Side chains at the interface of a thrombospondin-2 minibinder

The surface that the binder covered, on the laminin G-like domain of human thrombospondin-2, consisted mostly of beta strands and their adjoining loops, with hydrophobic side chains lying among many acidic ones. All structures and binding outcomes described here were computed rather than measured.

The target sequence was: GHQDKDTTFDLFSISNINRKTIGAKQFRGPDPGVPAYRFVRFDYIPPVNADDLSKITKIMRQKEGFFLTAQLKQDGKSRGTLLALEGPGLSQRQFEIVSNGPADTLDLTYWIDGTRHVVSLEDVGLADSQWKNVTVQVAGETYSLHVGCDLIDSFALDEPFYEHLQAEKSRMYVAKGSARESHFRGLLQNVHLVFEN

The starting binder, 94 residues long, was: MARRRRHRLSPRRRKLFVFLRKALKQVRKLRERGRLDEDSPLSQRYAALSSDFVTGGSSSEAEQRRLAEAGEALGREQFADDGSASDFTVDLDF

In silico complex, binder last:
């Protein structure tokens, strides 16, 4: 037989984020065998490598979705991007997930043929300087957040966007987006993209 | 190639997500106060139906009604005393 083995991607590993990354400071997190990182500047965070980005966007189209899992400790009332896919144009964006502490929302923004769509999960309680195990599901027609095993909020997409995702001339970033000062404020550990079999 | 038909968010599905959001907020508040009986069969059933609805995408009308009915029962059982039971009702027929 054969196996589909491309079901989990370690976003730090495939972005070559490690203790030598400029602008990343290493800390201990709740999983002691794995480093936690704080990013102090947005301009040093490297993108996901091209080969893995190509695989990821293909899987996102085929499976019509993805899960973003992480252990995070977000600075109180801070705002920052967890995951962004940009391009192919220099100012073009495909989707981004922003934890908006001041509004207490988790915002998914996506673009279909230049039209911007936003779906916000509410009262999420992420930006409180406490470690949390988060699962962000963007799958089919739905967008949801679990913290631990608890469903915090869920809402429907206006329309699915997966078929429009592309890797060519595109850049995916963990912990930042394209805007100045968009980097996630806090600590991140075990940040993965996960796909269902 | 067969792929999911593109369609706009239906009024029925929107109502269910608005309902679920309200219900989840009240469940969280009761849990924080230590007043939710998480071990009750009703609480466990509601949690399971909520998860299936979220992860299953388009659910059948029967499953949608079961979610609404379980929410209403939870509201009556766990939230009657604080006036929040109305947050657990939804009219799927309009």
């Amino acid at each position: 037989g054969h196996q589909d083995k491309d079901t989990t991607f370690d976003l730090f590993s495939i972005s070559n984020i490690n203790r030598k990354t400029i602008g990343a400071k290493q800390f201990r997190g709740p999983d002691p065998g794995v480093p936690a990182y704080r990013f102090v500047r947005f301009d040093y965070i490297p993108p996901v490598n091209a080969d893995d980005l190509s695989k990821i966007t293909k899987i996102m189209r085929q499976k019509e979705g993805f899960f973003l899992t992480a252990q995070l400790k977000q600075d109180g009332k801070s705002r920052g991007t967890l995951l962004a896919l940009e391009g192919p144009g220099l100012s073009q964006r495909q989707f981004e997930i922003v934890s908006n502490g001041p509004a207490d929302t988790l915002d998914l923004t996506y673009w279909i043929d230049g039209t911007r769509h936003v779906v916000s999960l509410e009262d999420v309680g992420l930006a409180d300087s406490q470690w949390k195990n988060v699962t962000v599901q963007v799958a089919g027609e739905t967008y949801s957040l679990h913290v631990g095993c608890d469903l915090i909020d869920s809402f429907a997409l206006d329309e699915p966007f997966y078929e429009h995702l592309q890797a060519e001339k595109s850049r995916m970033y963990v912990a930042k987006g394209s805007a100045r000062e968009s980097h996630f404020r806090g600590l991140l550990q075990n940040v993965h993209l996960v796909f269902e079999n | 190639m067969a792929r999911r038909r593109r369609h706009r968010l239906s009024p029925r599905r929107r109502k269910l997500f608005v309902f679920l959001r309200k219900a989840l907020k009240q469940v969280r508040k009761l849990r924080e106060r230590g007043r939710l009986d998480e071990d009750s069969p009703l609480s466990q059933r509601y949690a399971a139906l909520s998860s299936d609805f979220v992860t299953g995408g388009s659910s059948s009308e029967a499953e949608q009604r079961r979610l609404a009915e379980a929410g209403e029962a939870l509201g009556r059982e766990q939230f009657a005393d604080d006036g929040s039971a109305s947050d657990f009702t939804v009219d799927l027929d309009f």

Helix 1 of the binder laid F17 against target T142, F155 and A156, and L24 against target L151, which also met V54 from helix 2. Binder R21, K25 and R31 formed salt bridges with nearby acids. Each round mutated the binder and compared the variant with the parent sequence, the best design up to that point.

Round 1 changed E to R at position 32, S to F at position 43 and A to K at position 47. The variant's predicted affinity increased, and it became the parent sequence. On helix 2, where alanine had made no lasting contact, K47 rested against target C149 and formed a salt bridge with target D150. R32 on helix 1 only grazed target D123, and F43 stayed out of contact. Added positive charge plausibly suited this acidic surface, but the binder also shifted, and no mutation was tested alone.

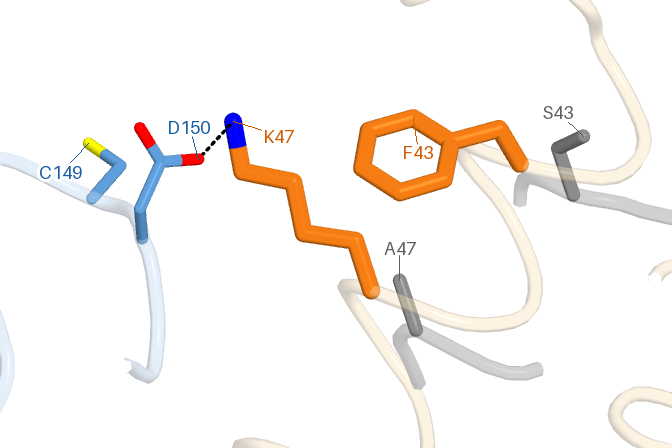
A to K at position 47 and S to F at position 43, with old side chains gray, new ones orange, and target C149 and D150 blue. Dashes in these pictures mark polar contacts in a single prediction; a bond that most other predictions lack is treated as absent in the text.

Round 2 changed R to P at position 6, E to A at position 63 and R to E at position 66. The result was essentially unaltered predicted binding, and the parent sequence was kept. Position 6 in the N-terminal loop and the other two in helix 3 had no stable contact with the target before or after.

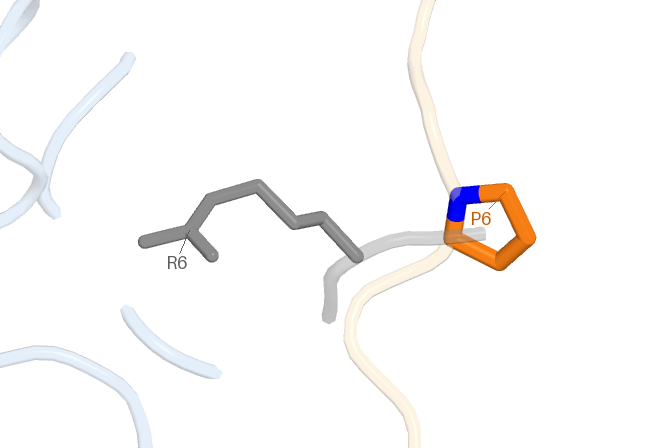
R to P at position 6, with no target residue near enough to draw.

Round 3 combined R to P at position 6, Y to F at position 46 and E to A at position 63. The complex was expected to form slightly more readily, and all three were carried forward. None of these residues, including F46 on helix 2, engaged the target, so the contacts did not explain the gain.

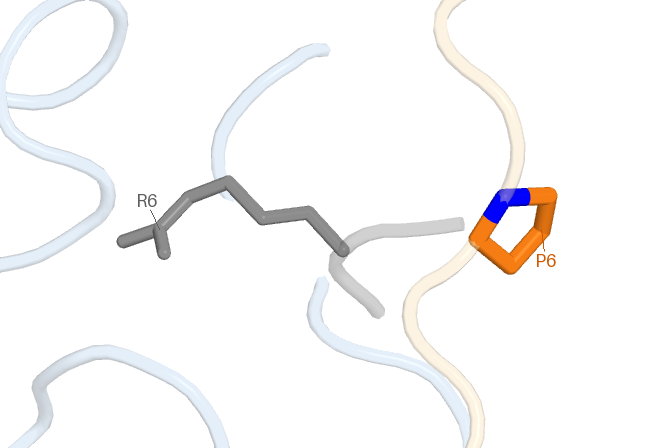
R to P at position 6, with the old binder overlaid on the new pose and no target residue nearby.

Round 4 changed R to F at position 21, R to Q at position 28 and S to T at position 51. Per the model, these probably impaired recognition severely, and they were discarded. On helix 1, R21 had bonded to the backbone of target S120 and paired with target D153, while R28 had paired with target D123 and D153. F21 only brushed the surface, and Q28 kept just a hydrogen bond to the backbone of target I152. T51 retained serine's bond to target H146, so the lost arginines seemed the likelier cause.

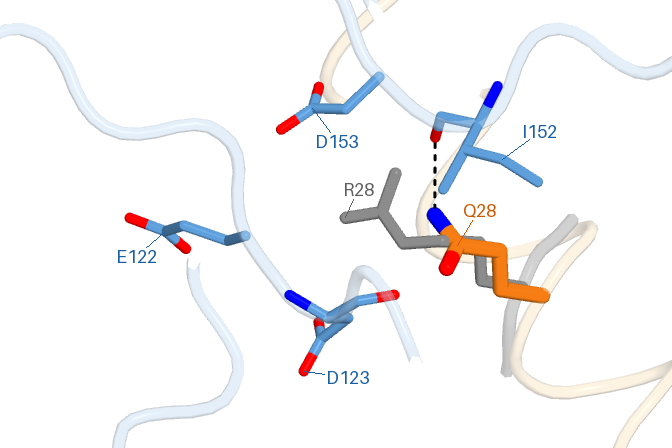
R to Q at position 28, beside target E122, D123, I152 and D153.

Round 5 changed only R to E at position 66. Predicted affinity was maintained, and the parent sequence stood. Neither residue reached the target from helix 3, which may be why reversing the charge mattered so little.

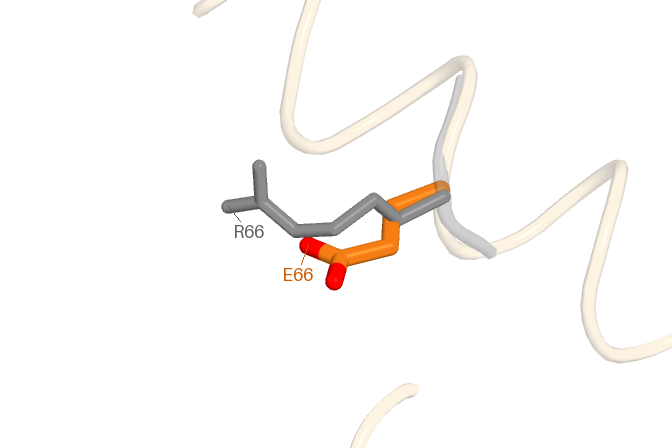
R to E at position 66, with no target residue in range.

Round 6 changed R to H at position 3, H to W at position 7 and R to Y at position 32. These produced about the same modelled binding and were not retained. Loop position 7 traded contact with target E141 for target D158, H3 grazed target E163, and Y32 lost arginine's light touch on target D123. The loop appeared able to exchange partners at little cost.

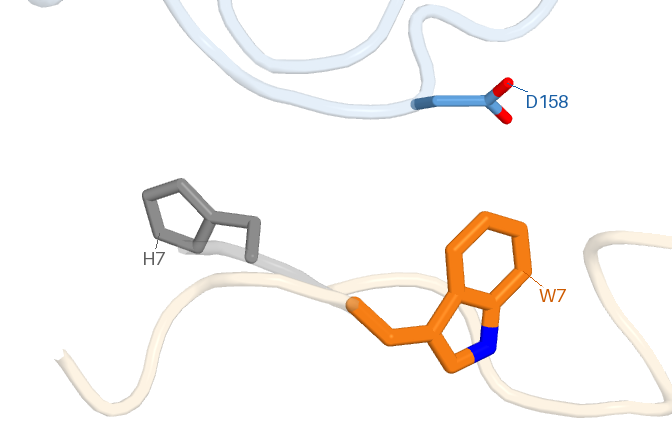
H to W at position 7, beside target D158.

Round 7 changed V to Y at position 54. The complex was predicted to form far less readily, and valine stayed. Valine had nestled against target T142 and L151, with a backbone hydrogen bond to target Q137. Tyrosine kept these and added a hydrogen bond to target S154, but on helix 1, F17, R21 and L24 lost contacts with target T142, S120 and D153, respectively. The large ring probably crowded the neighboring helix, gaining a local bond at the expense of the wider interface.

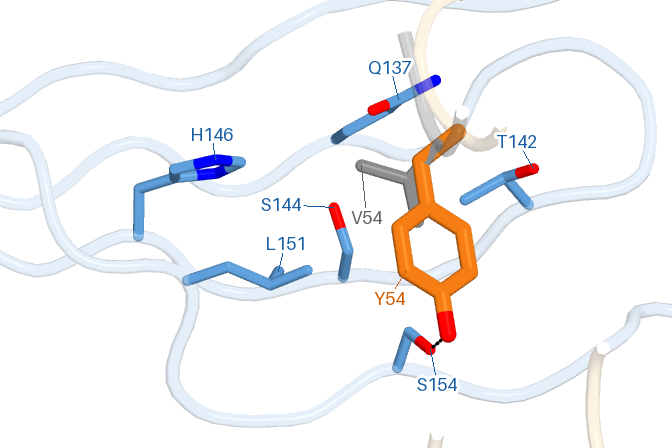
V to Y at position 54, among target Q137, T142, L151 and S154.

Round 8 changed H to R at position 7, F to L at position 43 and S to A at position 50. In the model, recognition was probably slightly impaired, so the parent sequence remained. R7 gave up histidine's packing against target E141 and only skimmed target D158. Position 43 stayed out of contact, and position 50 still grazed target L151. Small losses elsewhere, such as binder K47 leaving target C149, may have contributed.

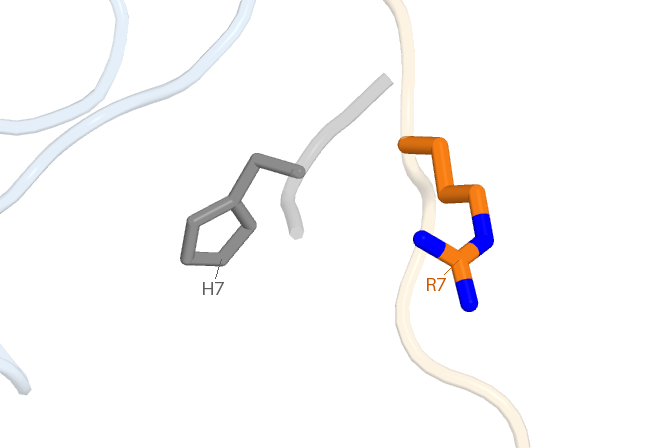
H to R at position 7, with no target residue close enough to show.

Round 9 changed R to E at position 13. Computed affinity increased slightly, and the variant became the parent sequence. The helix 1 arginine had formed a salt bridge with target E141, whereas glutamate made no lasting contact. However, binder R8 now lay against that acid, binder L9 formed a backbone hydrogen bond with it, and binder P6 met target E64. A better seated loop may have outweighed the lost bridge.

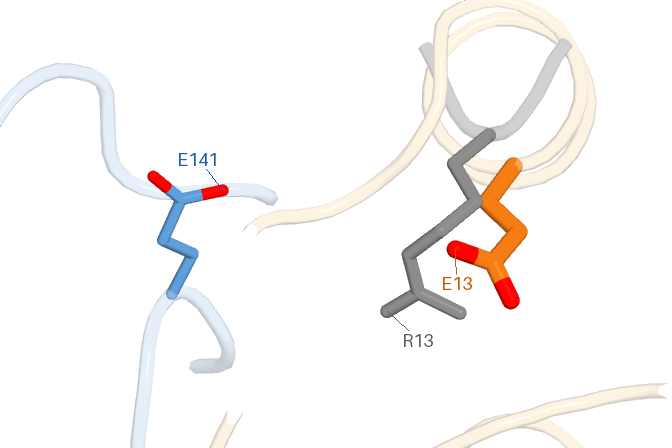
R to E at position 13, near target E141.

Round 10 changed H to R at position 7, R to E at position 32 and V to A at position 54. The outcome was much weaker predicted binding, and the set was dropped. A54 still touched target L151 but lost valine's contacts with target Q137 and S154. R7 remained marginal, and E32 no longer grazed target D123. Alanine may have underfilled its site, and the added negative charge may also have hurt.

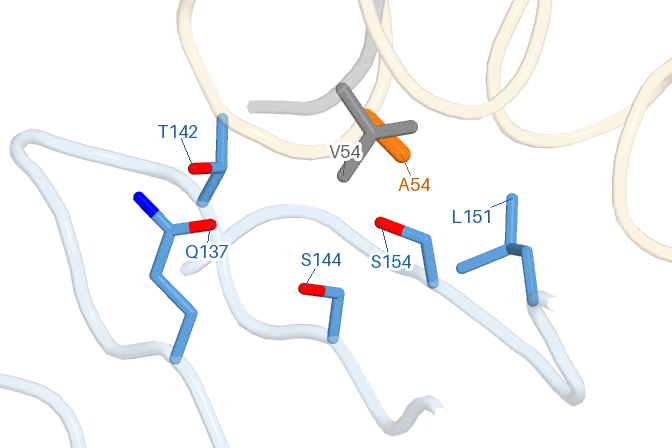
V to A at position 54, facing target Q137, L151 and S154.

Round 11 changed R to H at position 3, L to W at position 24 and R to N at position 32. The complex was expected to form less readily, and the parent sequence was kept. Leucine had fitted against target L151 and D153, while the larger tryptophan only brushed target L151 and I152, suggesting a poor match in shape. Neither H3 nor N32 held a contact.

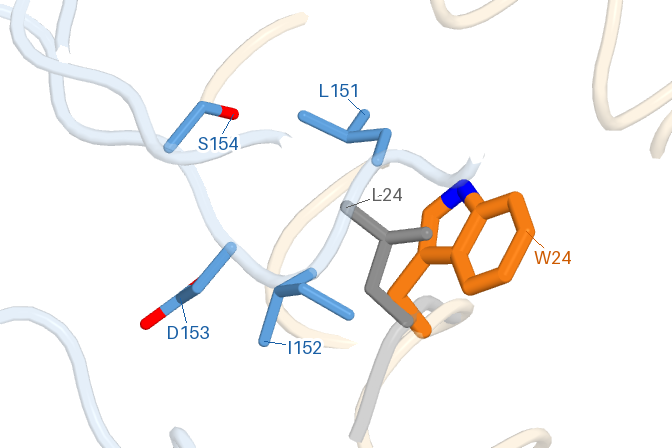
L to W at position 24, beside target L151, I152 and D153.

Round 12 changed P to R at position 6, F to Y at position 17 and V to A at position 54. According to the model, these probably harmed recognition greatly, and none was kept. R6 lost proline's packing against target K63, E64 and G140. Y17 gained a hydrogen bond to target S154 but left target A156. A54 again lost target S154, and its backbone bond moved from target Q137 to S144. Any of these changes could have contributed.

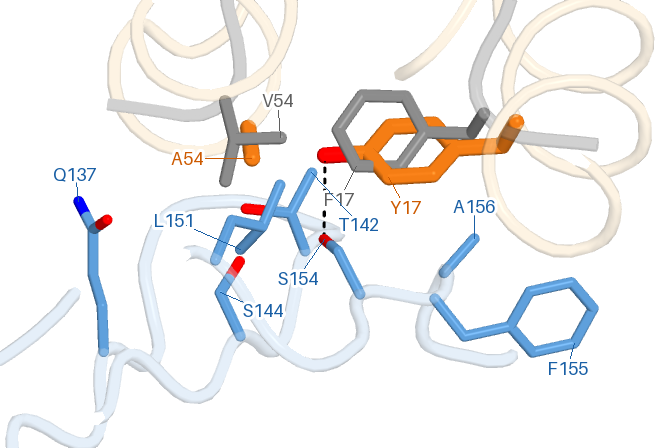
F to Y at position 17 and V to A at position 54, with target Q137, S144, S154 and A156.

Round 13 changed F to A at position 17, L to F at position 24 and T to S at position 55. Predicted affinity decreased, and the variant was set aside. F17 had covered target T142, S154, F155 and A156, whereas alanine scarcely reached the last of these. F24 kept target L151 but lost target D153, and position 55 stayed peripheral. Removing the ring at position 17 plausibly left hydrophobic surface uncovered.

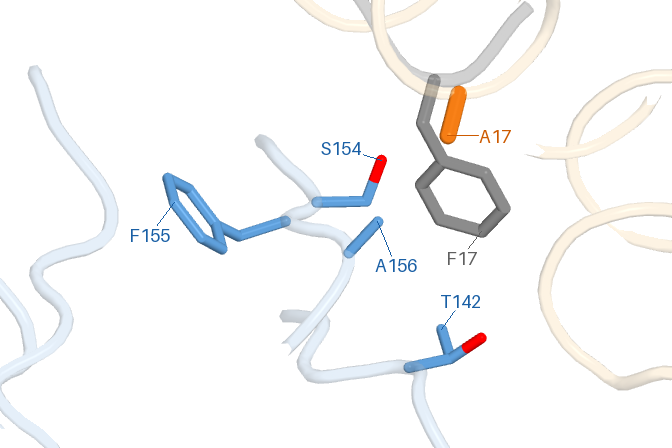
F to A at position 17, over target T142, S154, F155 and A156.

Round 14 changed L to K at position 9, R to M at position 28 and S to Q at position 51. Together they produced far weaker modelled binding and were rejected. R28 had paired with target D123 and donated hydrogen bonds to the target backbone at E122, D123 and I152. Methionine, which can do neither, merely leaned on target I152. K9 exchanged target A156 for T142, and Q51 bonded to the backbone of target C149 instead of to H146. The lost arginine network was a likely contributor.

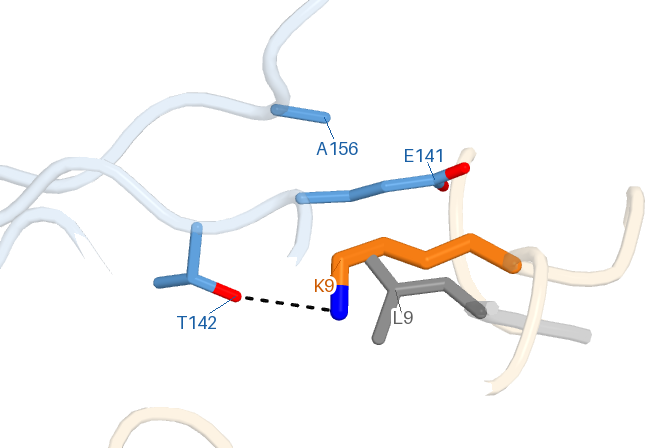
L to K at position 9, beside target E141, T142 and A156.

Round 15 changed R to Y at position 14, R to N at position 21 and R to Y at position 28. The complex was predicted to form much less readily, and the parent sequence stood. On helix 1, Y14 lay against target A156 in place of arginine's salt bridges to target E141 and D158. N21 still hydrogen bonded to target D153 and S154, and Y28 touched target D123, but neutral contacts apparently could not replace the charge pairs.

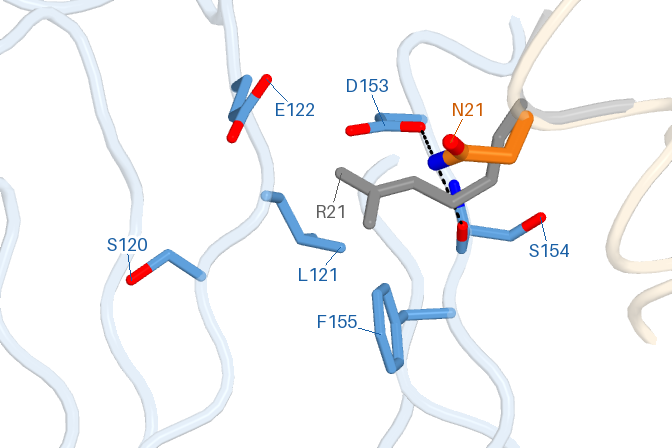
R to N at position 21, among target S120, D153, S154 and F155.

Round 16 changed R to Y at position 14, R to H at position 28 and K to I at position 47. Per the model, recognition probably suffered greatly, and the mutations were discarded. H28 and I47 made no stable contacts, forfeiting the salt bridges to target D123 and D150. The binder sat differently, with Y14 now against target S144, H146, L151 and S154, suggesting that the basic residues had helped to orient it.

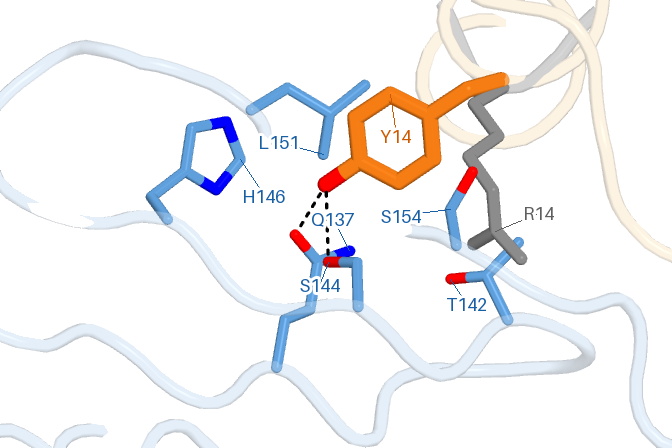
R to Y at position 14, with target Q137, S144, H146, L151 and S154.

The best design overall was the round 9 variant, which carried the mutations of rounds 1, 3 and 9. Its interface was confidently modelled, and its predicted binding was far better than that of the start.

Its sequence was: MARRRPHRLSPRERKLFVFLRKALKQVRKLRRRGRLDEDSPLFQRFKALSSDFVTGGSSSEAAQRRLAEAGEALGREQFADDGSASDFTVDLDF

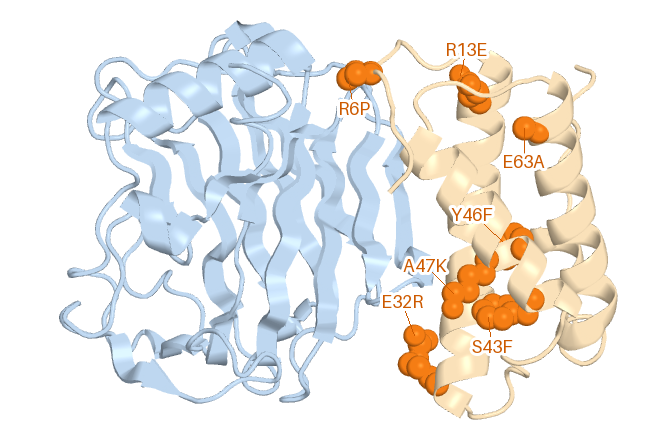
The final complex, with the target pale blue, the binder pale orange and side chains that differ from the start as orange spheres.

The predictions favored a binder with closely fitted hydrophobic residues: phenylalanine at position 17 over target F155 and A156, and leucine at 24 and valine at 54 against target L151. Around these they favored basic side chains, with binder R14 meeting target E141 and D158, R21 meeting D153, R28 meeting D123 and K47 meeting D150. The three arginines also bonded to the target's backbone. Binder P6 and L9 seated the loop, and S51 bonded to target H146.

The changes to avoid were neutral replacements for those basic residues, aromatic bulk at positions 24 and 54, and alanine at 17 or 54, although only tyrosine at 54 was tested alone. Positive charge was not favored everywhere, since glutamate slightly outperformed arginine at position 13.